Mutating an antibody Fv against a Nocardioides N-acetyltransferase

The target is an N-acetyltransferase from Nocardioides.

Target sequence: MDVTVQENAAAHRYEAVDETGAVAGFVEFVDHRGTRLLFHTEVDDAYEGQGVGGALARQVLDQALAAGLDVRVTCPFLTSWIGRHPEYADKVTLG

Starting design, numbered sequentially along each chain: VH: QVQLVQSGAEVKKPGESVKVSCKASGYLSEIFDIHWVRQAPGQGLEWMGWIPQEVNYPQYNEKFKGRVTITADKSTSTAYMELSSLRSEDTAVYYCARLTLFRSYWGQGTTVTVSS VL: DIQMTQSPSSLSASVGDRVTITCKASQNIYKLLAWYQQKPGKAPKLLISSGTKLRSGVPSRFSGSGSGTDFTLTISSLQPEDFATYFCQQSKDSPNTFGQGTKVEIK

This is the structural model for those sequences.
Amino acid sequence: MDVTVQENAAAHRYEAVDETGAVAGFVEFVDHRGTRLLFHTEVDDAYEGQGVGGALARQVLDQALAAGLDVRVTCPFLTSWIGRHPEYADKVTLG
Amino acid sequence: QVQLVQSGAEVKKPGESVKVSCKASGYLSEIFDIHWVRQAPGQGLEWMGWIPQEVNYPQYNEKFKGRVTITADKSTSTAYMELSSLRSEDTAVYYCARLTLFRSYWGQGTTVTVSS
Amino acid sequence: DIQMTQSPSSLSASVGDRVTITCKASQNIYKLLAWYQQKPGKAPKLLISSGTKLRSGVPSRFSGSGSGTDFTLTISSLQPEDFATYFCQQSKDSPNTFGQGTKVEIK
Repeated sequence: MDVTVQENAAAHRYEAVDETGAVAGFVEFVDHRGTRLLFHTEVDDAYEGQGVGGALARQVLDQALAAGLDVRVTCPFLTSWIGRHPEYADKVTLG
Repeated sequence: QVQLVQSGAEVKKPGESVKVSCKASGYLSEIFDIHWVRQAPGQGLEWMGWIPQEVNYPQYNEKFKGRVTITADKSTSTAYMELSSLRSEDTAVYYCARLTLFRSYWGQGTTVTVSS
Repeated sequence: DIQMTQSPSSLSASVGDRVTITCKASQNIYKLLAWYQQKPGKAPKLLISSGTKLRSGVPSRFSGSGSGTDFTLTISSLQPEDFATYFCQQSKDSPNTFGQGTKVEIK
């Protein structure tokens, strides 16, 4: 399934939206002293098994890193995902 | 099962402070983000603020900034909300909640009555 | 802050009636709107997220529609357990403001 991740800074989350504009999944963050902490991820059950989680993870990390943010990850989903995609492991802080 | 258990009801006088606790168990004991929402008698719901426990850096609704302090203790999976300089209009039920786009988990509510 | 205005403030209805509640946002919130049900003495319960997505365990007689600024909650055939207060909430901006509520009462 094709989703586009958009940052909603006012709500402190990244949102994966489908072609209708519905939110299929999200990653919550908090900004503190130049660090963006990615701490919680959900994918709506209606989109389960459609690749939303992977698309969300890749696009969120790519966008946060491209913005020059110091990225910290404590979210269990993203931690596990980064473990399977080591090209991100030395670009973020895990834990 | 996910549970948020709040401290008991409080009766306060104007000018005092109240501190409400919210202990998380089950799934939420591993997720640290607790929101605080209040509801005055016969009124709607009002979001007060939240704290991500990992960073311990609260964010507040500007209406309450300066009077509200939200903290968390990761070791006990307990969040706290303290409201100072209480007024009669602060009489309300105070809820802690884990609120996401797809899910909500609420404490039972803590009634705070402010009267002279 | 984004203001959420519900209509009506209250309504009286009979079991079996179709009930419609509206919620208007002061600015575009896309589909970032939730509907909650609250019974006296209880915490709110999430019924609908993202404007239209029915949550697990919520009866199919509940439905949501709308996007942008105008949203509707519909109960297709009111049941005795549906007499409650209903709130919308926007999640576009912090603070995540709620509508003032709509009380659904027995006629």

All structures and outcomes here are predictions from modelled interfaces, not measurements.

Step 1. VL L32 rests against target E15, and VL K92 hydrogen-bonds to the backbone at its contact with target N8. What does VL L32→M/K92→Y do?

Result: The design ranks far worse, and the starting design is kept. No reliable binding pose emerges, so the contacts cannot show which mutation is responsible.

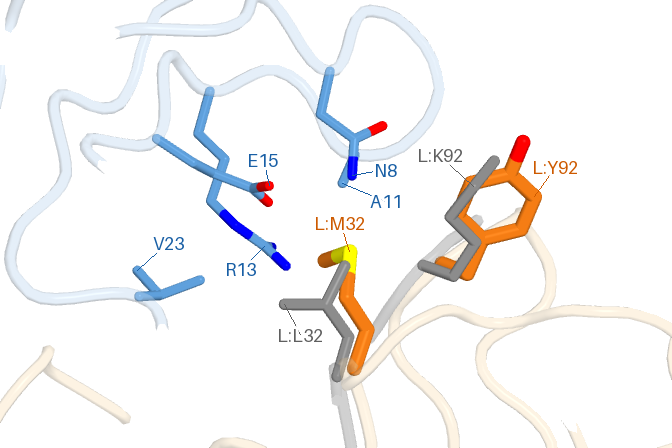
VL L32→M/K92→Y laid onto the earlier pose near target N8, R13 and E15, with old side chains gray, new ones orange and target residues blue. Only one of the repeated predictions is pictured each time, with dashes for its possible hydrogen bonds; the text follows the consensus of the predictions, so the two can differ.

Step 2. VH F102, in CDR-H3, lies against target V23 to F26 and E42 to D44. How does VH F102→T fare?

Result: This single mutation is predicted to be strongly deleterious, and the Fv has no dependable placement. A small polar threonine probably cannot cover the surface that the ring spans.

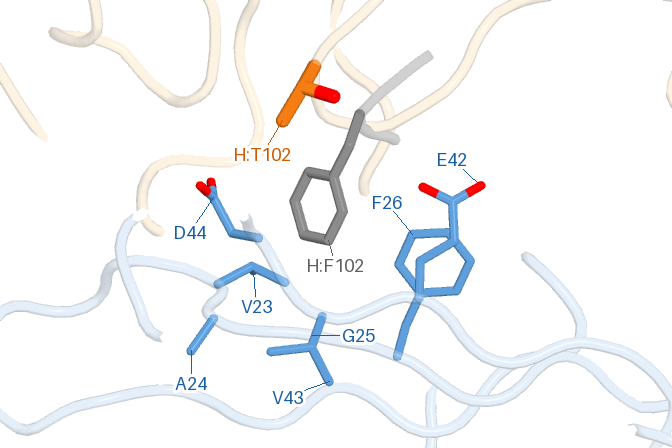
VH F102→T beside target V23 to F26 and E42 to D44.

Step 3. VH E54 only grazes target L37, R72 and T74, while VL L32 contacts target E15. What follows from VH E54→T/VL L32→M?

Result: The pair ranks far worse. The pose shifts, bringing VH T54 against target H12 and leaving VL M32 with only glancing contacts. VH D33 and P52 leave target F39, and VL K31 loses its hydrogen bond to target T20. VL L32→M also appears in step 1, which makes it a suspect, though it is never tested alone.

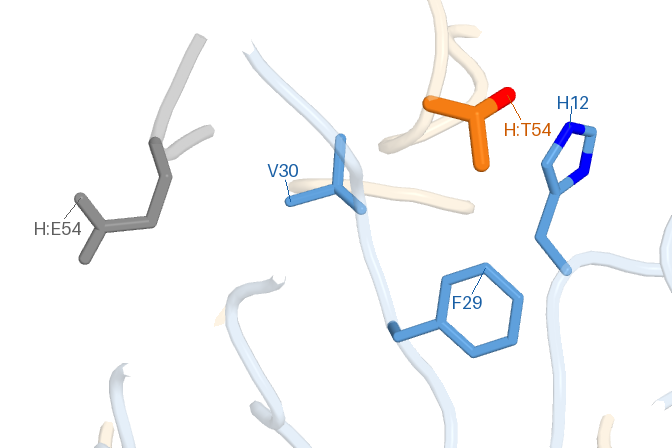
VH E54→T near target H12, F29 and V30, with the old binder laid onto the new pose.

Step 4. VH L101 nestles among target R13, V23 and F26. What is the effect of VH L101→F?

Result: The prediction is strongly deleterious, with no convincing pose. Both residues are hydrophobic, so shape is the likely problem: the site may fit a branched leucine but not a larger, rigid ring.

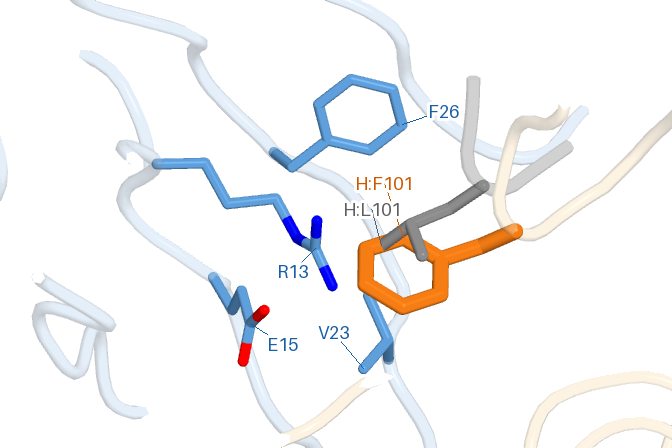
VH L101→F among target R13, E15, V23 and F26.

Step 5. VH F102 covers the patch around target F26 and E42, and VL S50 brushes target V23. How does VH F102→I/VL S50→L compare?

Result: It ranks far worse, and the complex cannot be placed reliably. Together with step 2, this suggests that a greasy side chain is no substitute for the ring, although the VL leucine may also contribute.

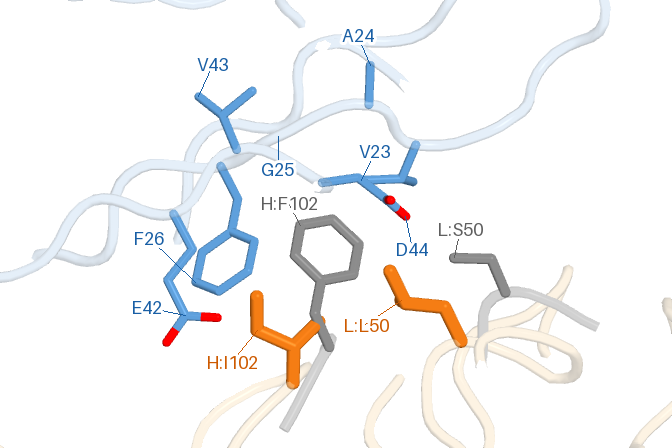
VH F102→I/VL S50→L near target V23 to F26 and E42 to D44.

Step 6. VL K31 hydrogen-bonds to the backbone of target T20, and VL R55 forms a salt bridge with target D44. What comes of VL K31→R/R55→Y?

Result: The design ranks worse. VL R31 keeps the backbone bond, but VL Y55 finds no lasting contact, and VL K53 loses its hydrogen bond to target Y47. VH R103 gains a salt bridge to target D45. The likeliest cost is removing a positive charge beside the acidic D44.

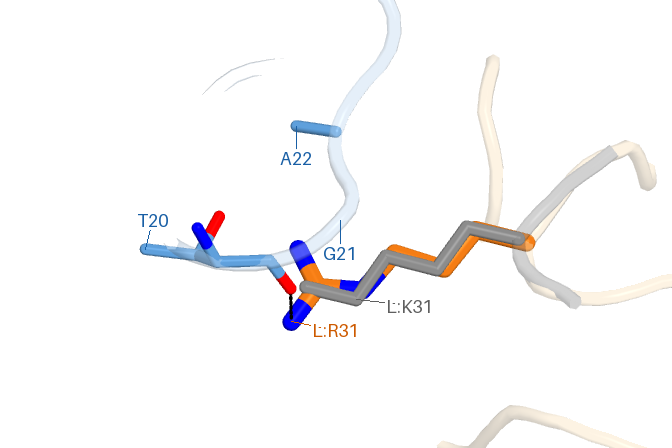
VL K31→R beside target T20, G21 and A22.

Step 7. VH R98 pairs with the opposite charge of target E28, and VH R103 lightly touches target E42 and D45. What does VH R98→Y/R103→G do?

Result: A large drop in rank follows, with no trustworthy pose. Losing both positive charges near these acids could explain it, as could tyrosine's bulk or glycine's flexibility.

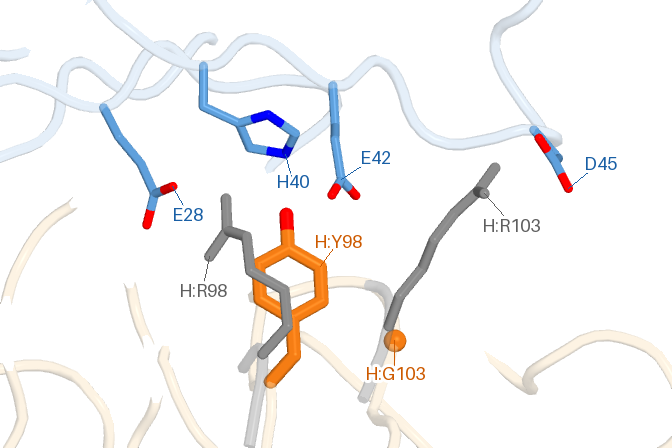
VH R98→Y/R103→G near target E28, H40, E42 and D45.

Step 8. Neither VH F32 nor VL N96 makes lasting contact with the target. How does VH F32→K/VL N96→Y fare?

Result: It ranks better and becomes the best design so far. VH K32 lies against target F39 while VH D33 loses that contact, and VL Y96 skims target A10 and A11. VH R103 forms a salt bridge with target D45. Lysine's long aliphatic stem may suit the F39 ring, and its charge the acidic surface, but the credit cannot be split between the mutations.

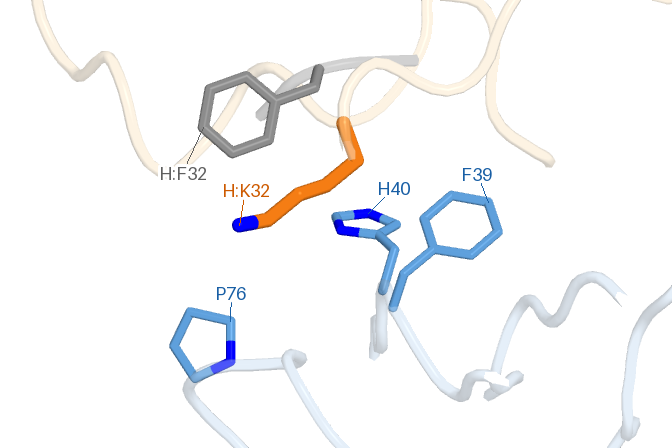
VH F32→K near target F39, H40 and P76.

Step 9. VL S94 now has only a light touch on target A10. What follows from VL S94→Y?

Result: The mutation is predicted to be beneficial and is carried forward. VL Y94 settles against target A11, and nearby VL Y96 gains a hydrogen bond to target R13. The ring probably covers a part of this alanine-bearing loop that serine cannot reach.

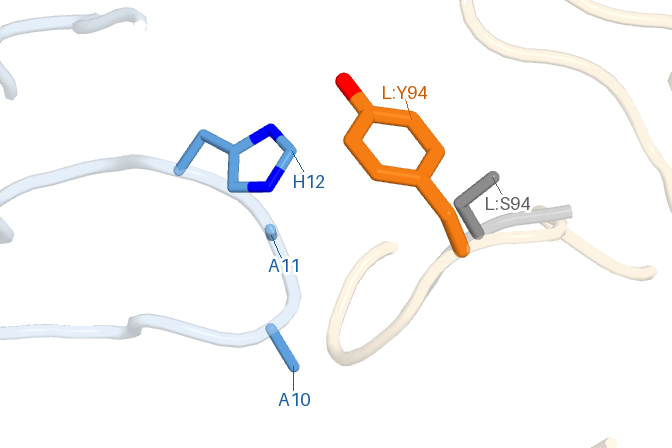
VL S94→Y beside target A10, A11 and H12.

Step 10. In the best design so far, VH E54 contacts target F39 and VL D93 contacts target A10. What is the effect of VH E54→L/VL D93→S?

Result: The pair ranks better, and both mutations are kept. VL S93 stays against A10, while VH L54 has no persistent partner. VH K32, W50 and Q53 pick up contacts with target F39, H12 and L37, respectively, and VH V55 leaves target V30. Shedding negative charges against an acidic target may help, though neither mutation is isolated.

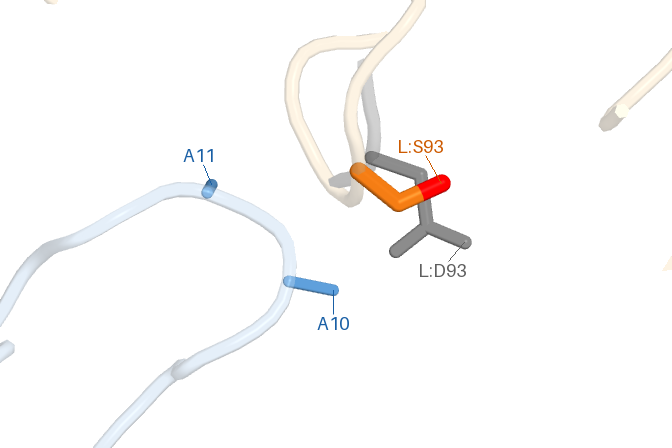
VL D93→S beside target A10 and A11.

Step 11. VH Q53 touches target L37 and F39, and VL K53 leans on target Y47 and hydrogen-bonds to it. How does VH Q53→L/VL K53→I compare?

Result: The prediction is neutral, so neither is adopted. VH L53 loses steady contact, VL I53 only brushes target D44 and Y47, and VL Y94 leaves target A11. New contacts from VH L54 to target L37 and T74, and from VH V55 to target H32, may offset these losses.

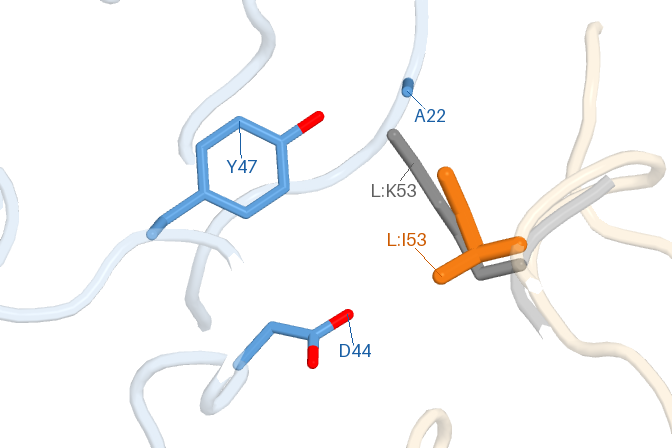
VL K53→I near target A22, D44 and Y47.

Step 12. VL K31 bonds to the backbone of target T20 and touches target A22, while VL L32 sits against target E15. What does VL K31→W/L32→R do?

Result: This variant ranks worse and is dropped. VL W31 retains the T20 bond and lies against target G21. VL R32 gains a salt bridge to E15 and a hydrogen bond to the G21 backbone. These favorable-looking contacts do not explain the decline.

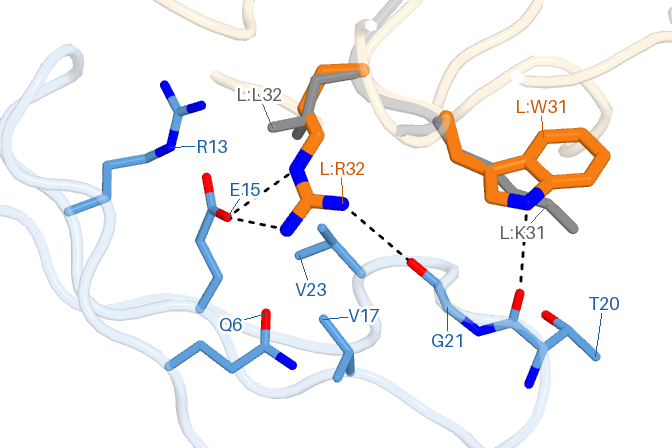
VL K31→W/L32→R near target E15, T20, G21 and V23.

Step 13. VH F102 still spans target V23 to F26 and E42 to D44, and VL S93 meets target A10. What comes of VH F102→V/VL S93→V?

Result: The combination is predicted to be strongly deleterious. VH V102 reaches target F26, E42 and D44 but gives up V23, A24, G25 and V43. VL V93 keeps its A10 contact, although VL Y94 loses its backbone bond there. A new salt bridge from VH R103 to target E42 does not compensate. As in steps 2 and 5, the missing ring is the likely cause.

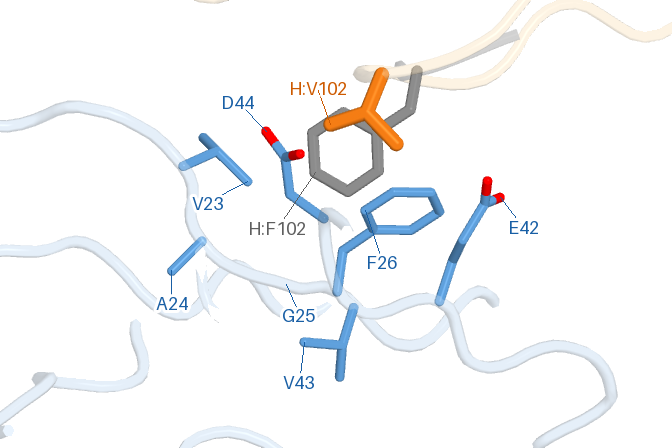
VH F102→V beside target V23 to F26 and E42 to D44.

Step 14. VH Y57 lies against target V30 and H32, and VH R98 has a salt bridge to target E28 and a hydrogen bond to target H40. How does VH Y57→G/R98→Q fare?

Result: It ranks about the same and is not carried forward. Both positions lose steady contact, and VH D33 and W50 leave target F39. However, VH K32 gains hydrogen bonds to target H40 and the F39 backbone, and VH N56 reaches target V30. Neighbors seem able to compensate, so losing the E28 bridge may not by itself explain step 7.

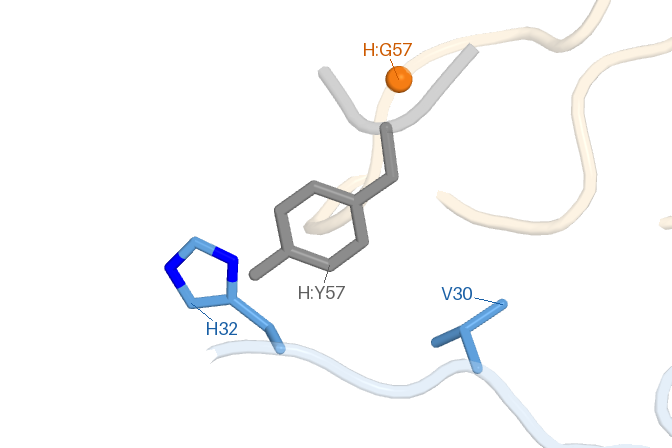
VH Y57→G near target V30 and H32.

Step 15. VL K53 rests on target Y47 and hydrogen-bonds to it. What follows from VL K53→H?

Result: The mutation is predicted to be neutral, and lysine stays. VL H53 still lies against Y47 but hydrogen-bonds to target D44 instead. With step 11, this suggests a tolerant position.

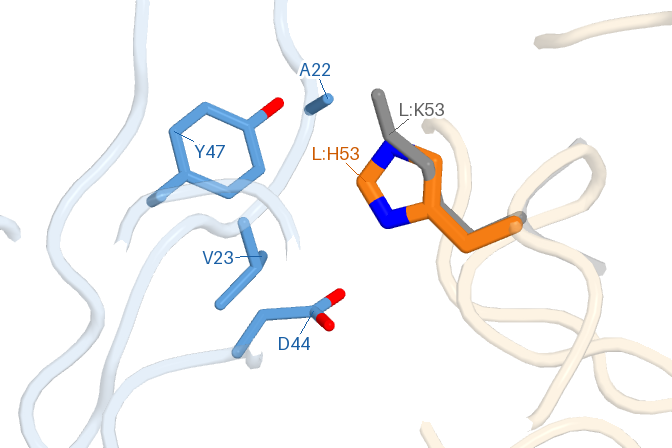
VL K53→H near target A22, V23, D44 and Y47.

Step 16. VH L28 has no lasting target contact. VH D33 touches target F39 close to the like charge of target E28, and VH P52 contacts target V30 and F39. What is the effect of VH L28→G/D33→S/P52→V?

Result: The design ranks better, and all three are kept. VH G28 remains out of contact, while VH S33 and V52 preserve their predecessors' packing. VH K32 gains a hydrogen bond to target H40, and VH L54 reaches target L37 and T74 as VH Q53 lets go of L37 and F39. Relief of repulsion with E28 is plausible, but no mutation is tested separately.

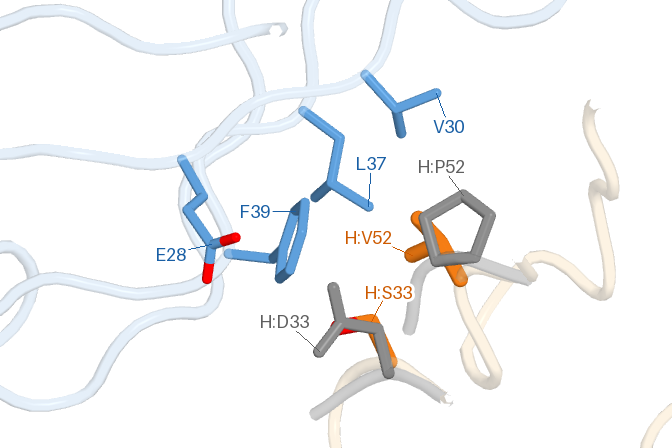
VH D33→S/P52→V near target E28, V30, L37 and F39.

The best design overall comes from step 16 and ranks far better than the start, with a confidently predicted interface. It carries VH L28→G/F32→K/D33→S/P52→V/E54→L and VL D93→S/S94→Y/N96→Y.

Final design: VH: QVQLVQSGAEVKKPGESVKVSCKASGYGSEIKSIHWVRQAPGQGLEWMGWIVQLVNYPQYNEKFKGRVTITADKSTSTAYMELSSLRSEDTAVYYCARLTLFRSYWGQGTTVTVSS VL: DIQMTQSPSSLSASVGDRVTITCKASQNIYKLLAWYQQKPGKAPKLLISSGTKLRSGVPSRFSGSGSGTDFTLTISSLQPEDFATYFCQQSKSYPYTFGQGTKVEIK

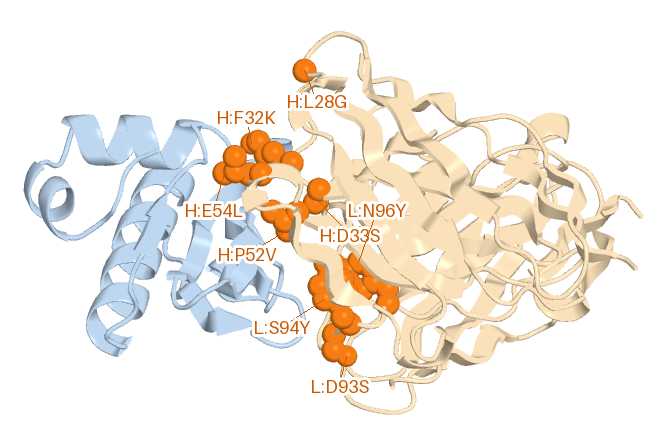
The final complex, with the target pale blue, the binder pale orange and side chains that differ from the start as orange spheres.

The predictions favor a CDR-H3 core with phenylalanine at VH 102, spanning target V23 to F26 and E42 to D44, and leucine at VH 101 against target R13 and F26. Around it, the modelled interface places VH R98, VH R103 and VL R55 opposite target E28, E42 and D44, although VH R98 appears replaceable. VH K32, S33, W50 and V52 gather around target F39, with hydrophobic VH L54 beside target L37. Tyrosine is favored at VL 94, against the target's A10 to H12 loop, with VL Y96 hydrogen-bonding to target R13.

The predictions argue against smaller, nonaromatic residues at VH 102 and phenylalanine at VH 101. Because the evidence comes from combined mutations, they argue more tentatively against replacing VL L32 or R55, and against acidic side chains at VH 33, VH 54 and VL 93.